Minibinder mutations at the surface of a DUF3168 domain-containing protein

The target, a DUF3168 domain-containing protein: MTYGPILKKLLSPYFSGRVFPDTAPDVPGQDPYVIYQRVGGIPTYFTEGVLADKANARVQLEVWSTSKQATYKAMVHIMRSVAAAPAMEPLGQPIDDYEPTLHIYGSRVDISMYYNLT

The starting minibinder, 88 residues long: SERIKRLLAQLAAAESDEEAIATGKQIMSGLLDLELDPPEASSLGKTAKRLTKQAAEKFPDSEEMQKAARKAVMFFDTFLYYVWQFNN

This is the structural model for those sequences.
């Protein structure tokens, strides 16, 4: 299972399935949604040149809604879920954001996660 | 809030890294599931952060405890920041 399906499975219960790759839904609302995007990764080699059975992805997670409080609460739920997941680690504290054209509030965090190649 | 206080006492008294890790997960979930007054949420979050660091010190050779504690502290910092944001 690659990083996308893993994130969908982890986050869909709280977000009622509003977990999307790369791009936002058509119309933002008060119910938060998550966008995920792979922005990098760490190579995973064994010393002897044999590839590990796991790969690494640096994934940027963004949560957005028209409600500032709902967005921030949703990011706290993301951070709990990542903290509880053995193969994931947050790479810093979330960054607050605001999109003025759509009048939506955002929160963004990068995570490191491992996933199976096989 | 009595459930969170019991979990904090359990974390403080944990006798294994496995117990400390499991208790920490329950505390993180409990803080999110409860409607807490901002002062109470702040107090419980600060206590949880402190006890998590203490648990990491009790099991210094446990890589799993060190990793879990580091992640939990980041969660508590985020939780405390957003509790502060909603009151200012």
């Amino acid at each position: 299972m690659t990083y996308g399906p893993i994130l969908k499975k982890l986050l869909s219960p709280y977000f009622s399935g509003r977990v999307f790759p790369d791009t936002a839904p058509d119309v933002p609302g008060q119910d938060p949604y998550v966008i995920y995007q792979r922005v990098g990764g760490i190579p995973t080699y064994f010393t002897e040149g044999v590839l590990a059975d796991k790969a690494n992805a640096r994934v940027q997670l963004e949560v957005w809604s028209t409600s500032k409080q709902a967005t921030y609460k949703a990011m706290v739920h993301i951070m709990r879920s990542v903290a509880a997941a053995p193969a994931m680690e947050p790479l810093g504290q979330p960054i607050d954001d605001y999109e003025p054209t759509l009048h939506i509030y955002g929160s963004r965090v990068d995570i490191s996660m491992y996933y199976n190649l096989t | 809030s009595e459930r969170i206080k019991r979990l904090l006492a359990q974390l403080a008294a944990a006798e294994s890294d496995e117990e400390a890790i499991a208790t920490g997960k329950q505390i993180m979930s409990g803080l999110l599931d409860l409607e807490l007054d901002p002062p109470e949420a702040s107090s419980l979050g600060k206590t949880a952060k402190r006890l998590t660091k203490q648990a990491a010190e009790k099991f210094p050779d446990s890589e799993e405890m060190q990793k879990a504690a580091r992640k939990a502290v980041m969660f508590f910092d985020t939780f405390l920041y957003y509790v502060w944001q909603f009151n200012n």

The site centered on a target helix running from K68 to A84 and on the loop and strand residues that follow it, through D96. Nonpolar target residues such as V76, M79, A83 and P90 lay among the charges of K73, R80, E89 and D96. The binder faced this surface with its second helix, carrying K25, M28, S29 and L32, and its fourth, whose contacts ran from R70 to F86.

All structures and binding outcomes here were estimated by computation, and none was measured. Each mutant was made from, and compared with, the reference, meaning the best design up to that point.

L32K, in the binder's second helix, was predicted to be severely damaging. The leucine had rested against target V76, H77 and R80, whereas the lysine mutant could not be placed reliably on the target. A positive charge probably fitted poorly between a valine and an arginine. The starting design remained the reference.

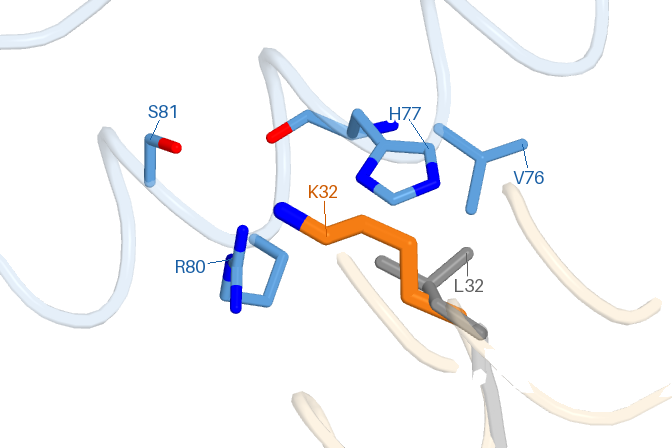
Binder L32K, overlaid on the earlier pose, with the old side chain in gray, the new one in orange, and target V76, H77, R80 and S81 in blue. The close-ups each come from a single predicted structure, whose polar contacts are dashed; the text goes by what most predictions agree on, which may be fewer bonds.

With F79S, in the binder's fourth helix, computed binding went down. The phenylalanine had covered target V76, which the serine hardly reached. A small polar group presumably left that hydrophobic side chain less well buried, and F79 was retained.

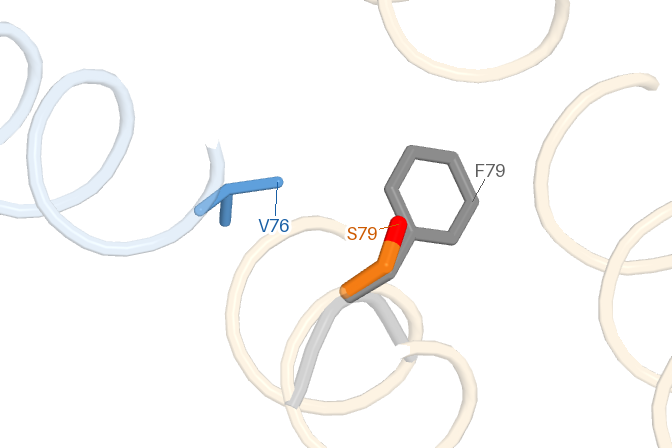
Binder F79S beside target V76.

The second-helix mutation S29Q was predicted to be neutral. Serine had formed a hydrogen bond with target R80, and glutamine did the same. Both offer an oxygen to the arginine, so the extra length apparently added little. The reference was unchanged.

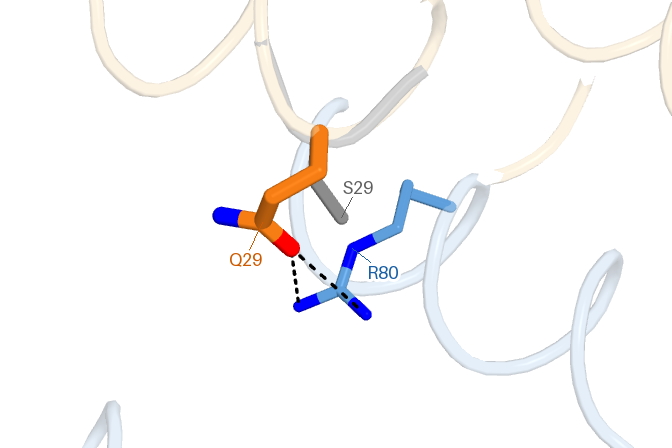
Binder S29Q with target R80.

K71V, in the fourth helix, gave a predicted loss and was set aside. The lysine had lain along target A83, E89 and P90 while hydrogen bonding to the backbone of A83, A85 and M88. Valine preserved the packing but has no side-chain donor for those bonds, which likely explained the result. Binder F79 also lost touch with target V76.

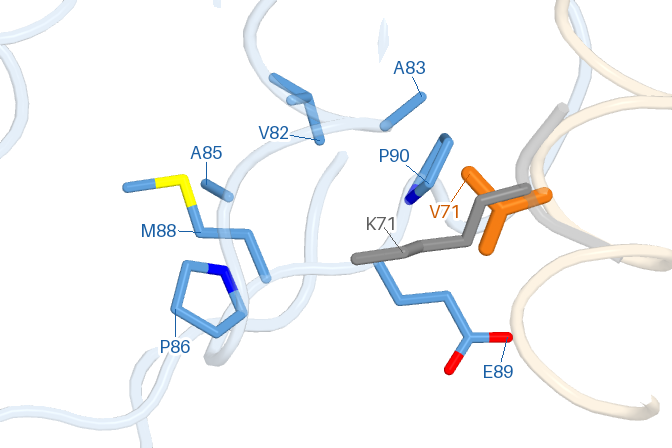
Binder K71V among target V82, A83, A85, P86, M88, E89 and P90.

One turn along the same helix, F75M was predicted to be tolerated, without a gain. Phenylalanine had contacted target V76, M79 and R80. Methionine kept M79 and R80, and a backbone hydrogen bond appeared between binder M74 and target Q93. The aromatic ring thus seemed dispensable, though the mutation was not carried forward.

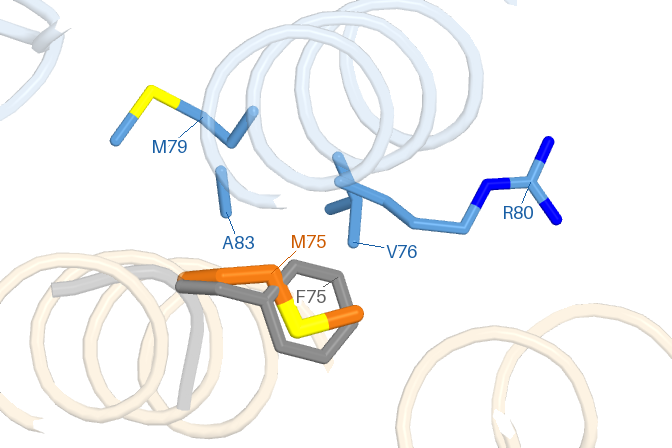
Binder F75M facing target V76, M79, R80 and A83.

K71Y was predicted to destabilize the complex greatly. Tyrosine maintained the lysine's packing against target A83, E89 and P90 and formed a hydrogen bond to E89. However, the bonds to the target backbone disappeared, as did the salt bridge from binder R70 to target E89. The new polar contact was evidently a poor exchange for these, and K71 stayed.

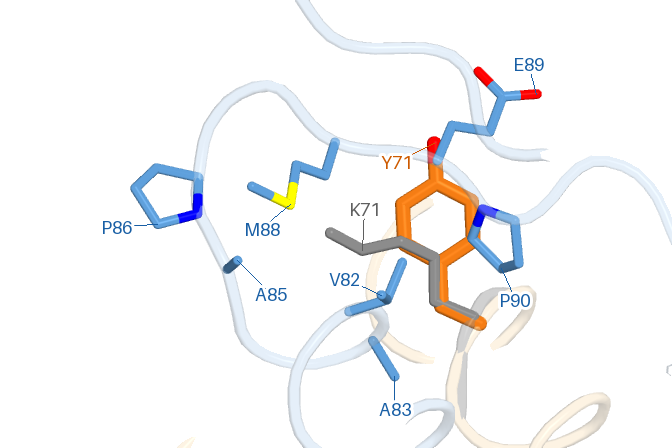
Binder K71Y near target A83, A85, M88, E89 and P90.

D77L, also in the fourth helix, produced a large predicted loss and was discarded. The aspartate had only grazed target Q93, yet the leucine mutant had no dependable bound arrangement. So slight a contact did not explain the outcome, a reminder that a residue can matter without gripping the target itself.

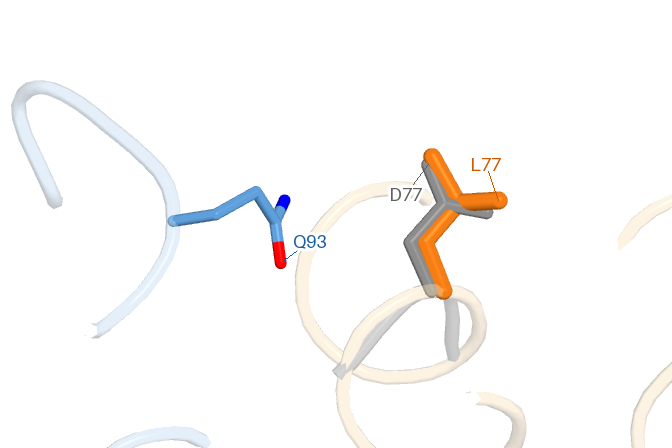
Binder D77L, superimposed on the earlier pose, with target Q93.

F75V was predicted to be advantageous, and this mutant became the reference. Like methionine, valine touched target M79 and R80 and gave up V76. Elsewhere, binder M28 moved from target A83 to R80, binder L32 gained a backbone hydrogen bond with target K73, and binder E35 bonded to target Q69, while binder F86 left target Y72. A compact nonpolar residue may have let the second helix and its following loop settle against the target in a way that the longer phenylalanine and methionine did not.

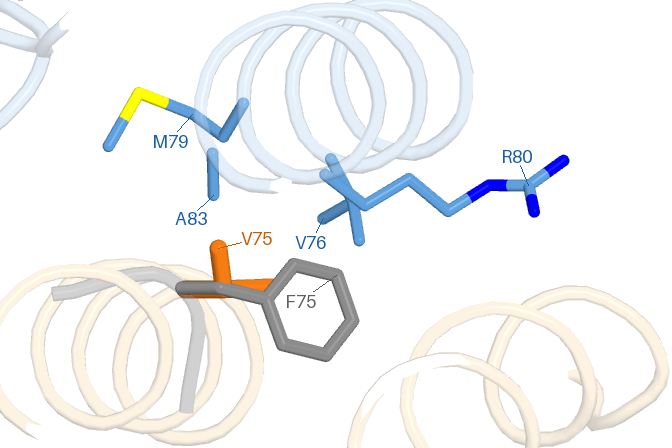
Binder F75V facing target V76, M79, R80 and A83.

Computed binding fell sharply with Y82M, farther along the fourth helix. The tyrosine had nestled against target Y72, M75, V76 and D96 and made hydrogen bonds to D96 and S107. Methionine lay against target Y72, K73 and V76 without those bonds, and new packing between binder Y81 and target D96 did not compensate. This pocket appeared to suit a ring tipped with a hydroxyl, and Y82 was kept.

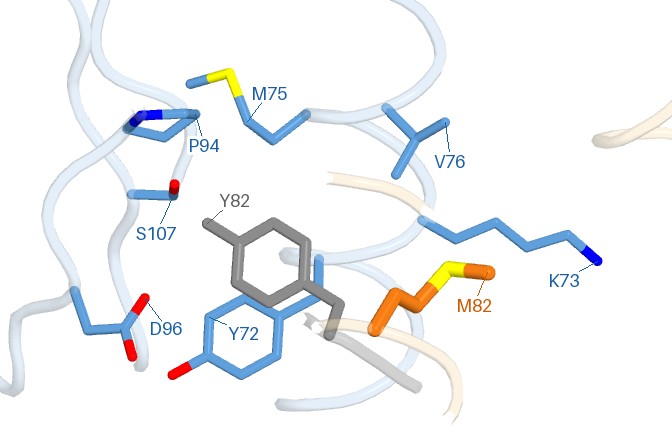
Binder Y82M with target Y72, K73, M75, V76, P94, D96 and S107.

L34Q, in the loop after the binder's second helix, was predicted to be deleterious and was dropped. Leucine had merely brushed target K73, and glutamine made no lasting contact. The neighbors changed more: binder L32 lost its backbone bond with target K73, and binder E35 and L36 both left target Q69, although binder F86 gained packing against target K68 and Y72. The leucine may have helped hold the loop in shape.

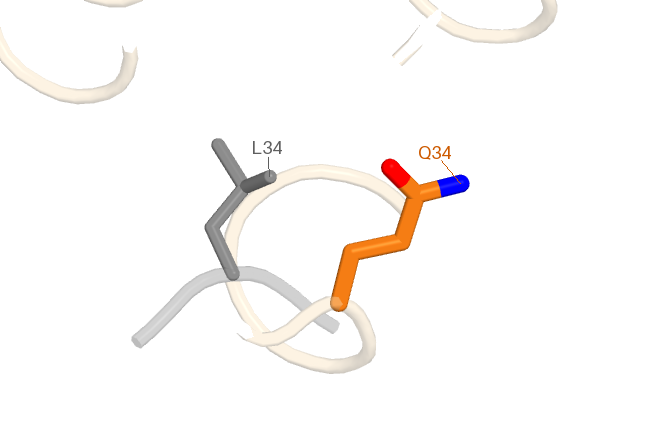
Binder L34Q, with the old binder overlaid on the new pose.

L32A brought a predicted gain and joined F75V in the reference. Alanine still touched target V76 and H77 but gave up the leucine's contact with R80 and backbone bond with K73. Binder E35 gained a salt bridge to target K73 and binder M28 regained target A83, while binder L36 lost target Q69 and binder Y81 its bond to target D96. Considered alongside the lysine mutant, this suggested that a small, uncharged side chain fitted best where the helices met.

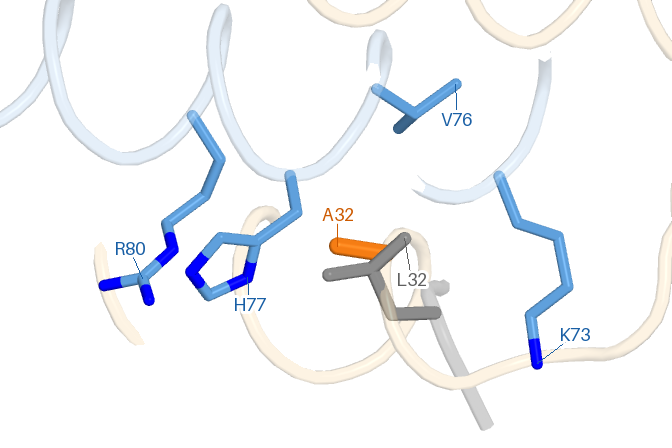
Binder L32A against target K73, V76, H77 and R80.

R70V, in the fourth helix, was predicted to be damaging. Arginine had formed a salt bridge with target E89, whereas the short, uncharged valine found no consistent partner. Losing the charge pair was the likely cost, and the return of the bond from binder Y81 to target D96 did not offset it. R70 remained.

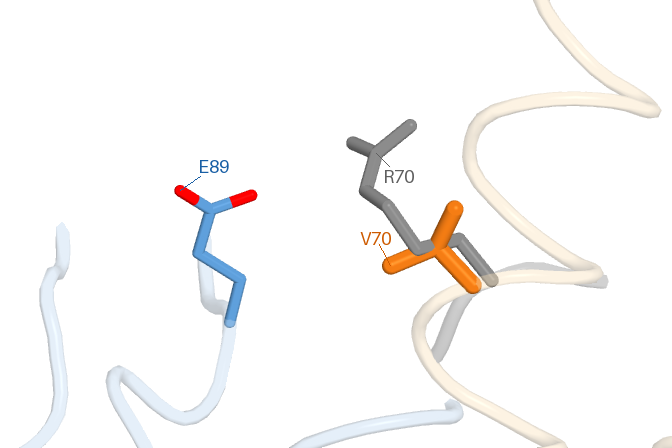
Binder R70V with target E89.

The charge reversal K71E caused a large predicted loss and was rejected. Glutamate still lay along target A83, E89 and P90, but it could not donate the lysine's hydrogen bonds to the backbone, and its negative charge probably repelled nearby E89. Binder M28 also came away from target R80 and A83, and binder A32 from target V76, although binder Y81 bonded to target D96. Valine, tyrosine and glutamate had all kept the packing and lost the backbone bonds, pointing to those bonds as the lysine's main contribution.

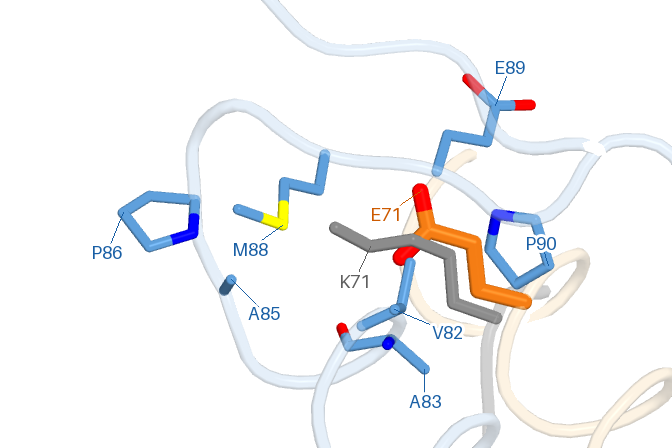
Binder K71E near target A83, A85, M88, E89 and P90.

The loop mutation L36F left computed binding about level, and the reference stood. Leucine had touched target K73, and phenylalanine reached Y72 and V76 as well. Binder D33 gained a backbone hydrogen bond with target K73, but binder F79 lost target V76. The larger ring may simply have traded one contact for another.

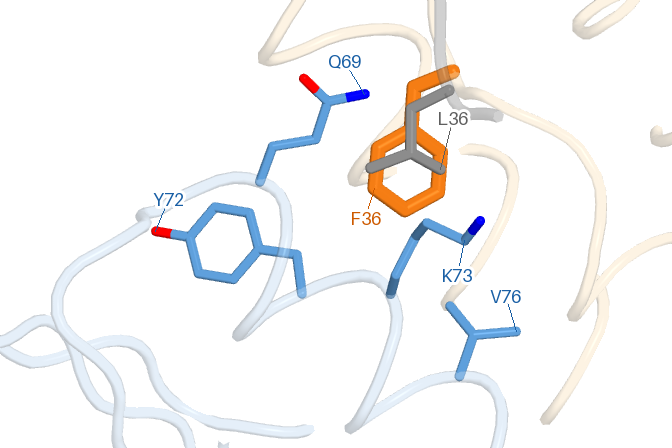
Binder L36F with target Q69, Y72, K73 and V76.

Near the binder's C terminus, F86Y was predicted to be neutral and was not adopted. Tyrosine kept the phenylalanine's packing against target Q69 and added a hydrogen bond to it. Binder L36 also reached target Y72, and binder Y81 bonded to target D96. Hydrogen bonds at the rim of an interface compete with water, which might explain why these additions brought no clear benefit.

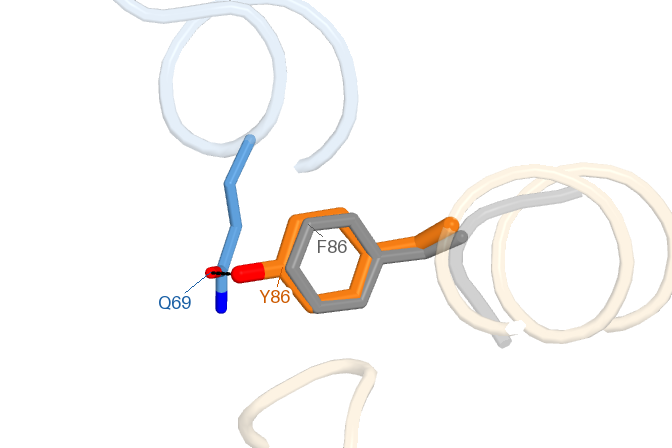
Binder F86Y beside target Q69.

F79Y was predicted to be tolerated, though it did not displace the reference. Either ring lay against target V76. Together with the loss predicted for serine, this implied that the position needed enough bulk to cover the valine and was indifferent to an added hydroxyl.

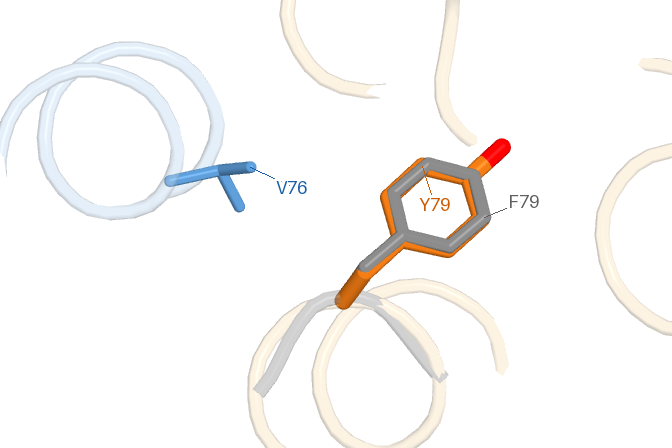
Binder F79Y beside target V76.

E35S, in the binder's loop, made little difference to computed binding, and E35 was retained. Glutamate had made a hydrogen bond to target Q69 and a salt bridge to target K73, while serine scarcely reached either. These interactions apparently contributed little on balance, so the salt bridge alone was unlikely to explain the earlier predicted gain from L32A.

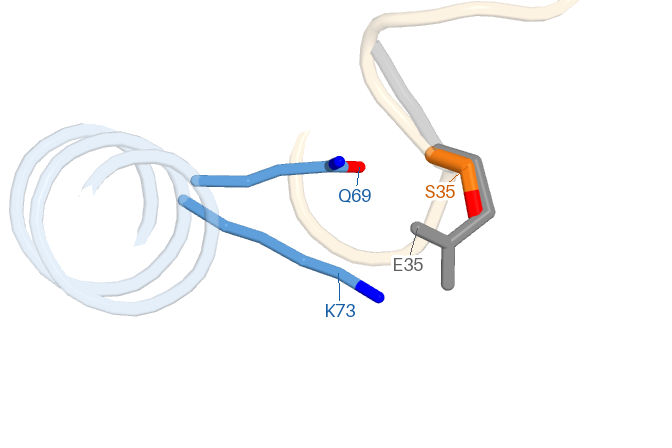
Binder E35S with target Q69 and K73.

L34N was predicted to destabilize the complex and was not kept. Leucine's glancing contact with target K73 gave way to no persistent contact at all. Binder E35 lost its bond to target Q69, binder L36 left target K73, and binder M74 left target G92, though binder D33 gained a salt bridge to target R80. Both polar amides at position 34 had thus disturbed neighboring contacts, consistent with a structural role for the leucine.

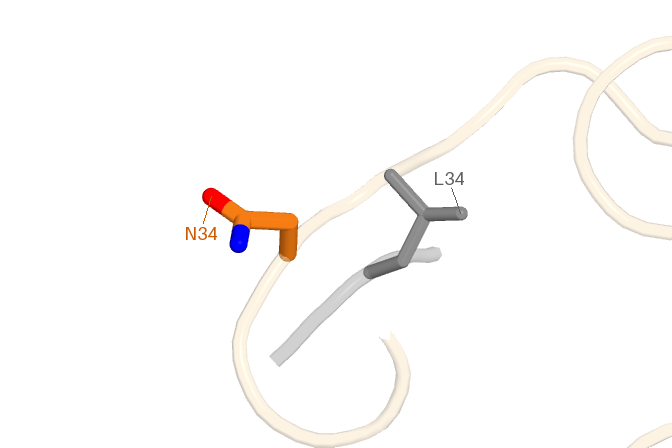
Close-up of binder L34N.

S29Q, now on the reference carrying L32A and F75V, was again predicted to be neutral and was left out. Here the serine only skimmed target R80, whereas glutamine rested against it and formed a hydrogen bond. Fixing a long, flexible side chain in place may have cost about as much as the contact returned.

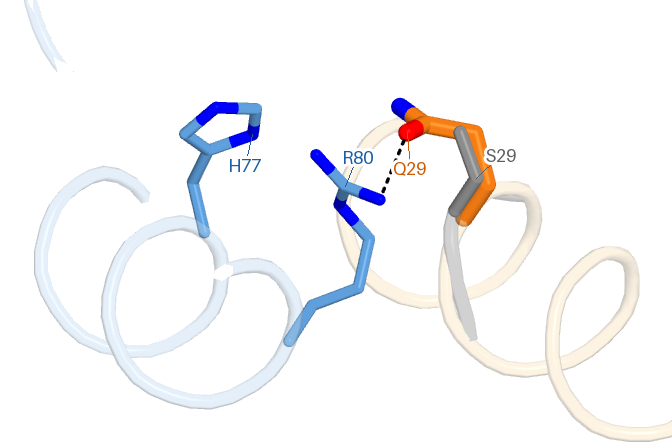
Binder S29Q with target H77 and R80.

The best design overall carried F75V and L32A, which together gave a large predicted gain over the start.

Its sequence: SERIKRLLAQLAAAESDEEAIATGKQIMSGLADLELDPPEASSLGKTAKRLTKQAAEKFPDSEEMQKAARKAVMVFDTFLYYVWQFNN

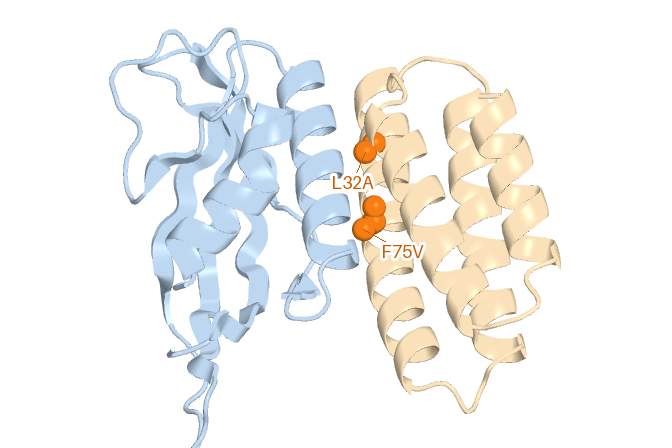
The whole final complex, with the target in pale blue, the binder in pale orange, and the changed binder side chains A32 and V75 as orange spheres.

Taken together, the predictions favored a binder anchored by its fourth helix. Position 71 called for lysine, able to donate hydrogen bonds to the target backbone at A83, A85 and M88, with arginine at 70 pairing with target E89. Position 82 called for tyrosine, lying against target Y72, M75 and V76 and bonding to D96 and S107. Binder M74 and T78 also contacted the target between these anchors but were never varied.

Against the target helix, the predictions favored compact nonpolar residues at binder positions 32 and 75, alanine and valine respectively, and an aromatic ring at 79 over target V76. They also favored keeping binder L34 and D77, despite their slight direct contact, while positions 29, 35, 36 and 86 accepted the alternatives tried with no predicted gain. The changes to avoid, by these predictions, were a positive charge at binder position 32 near target R80, a negative charge at 71 near target E89, a small polar residue at 79, a polar amide at 34, and replacements that removed the polar interactions of 70, 71 or 82.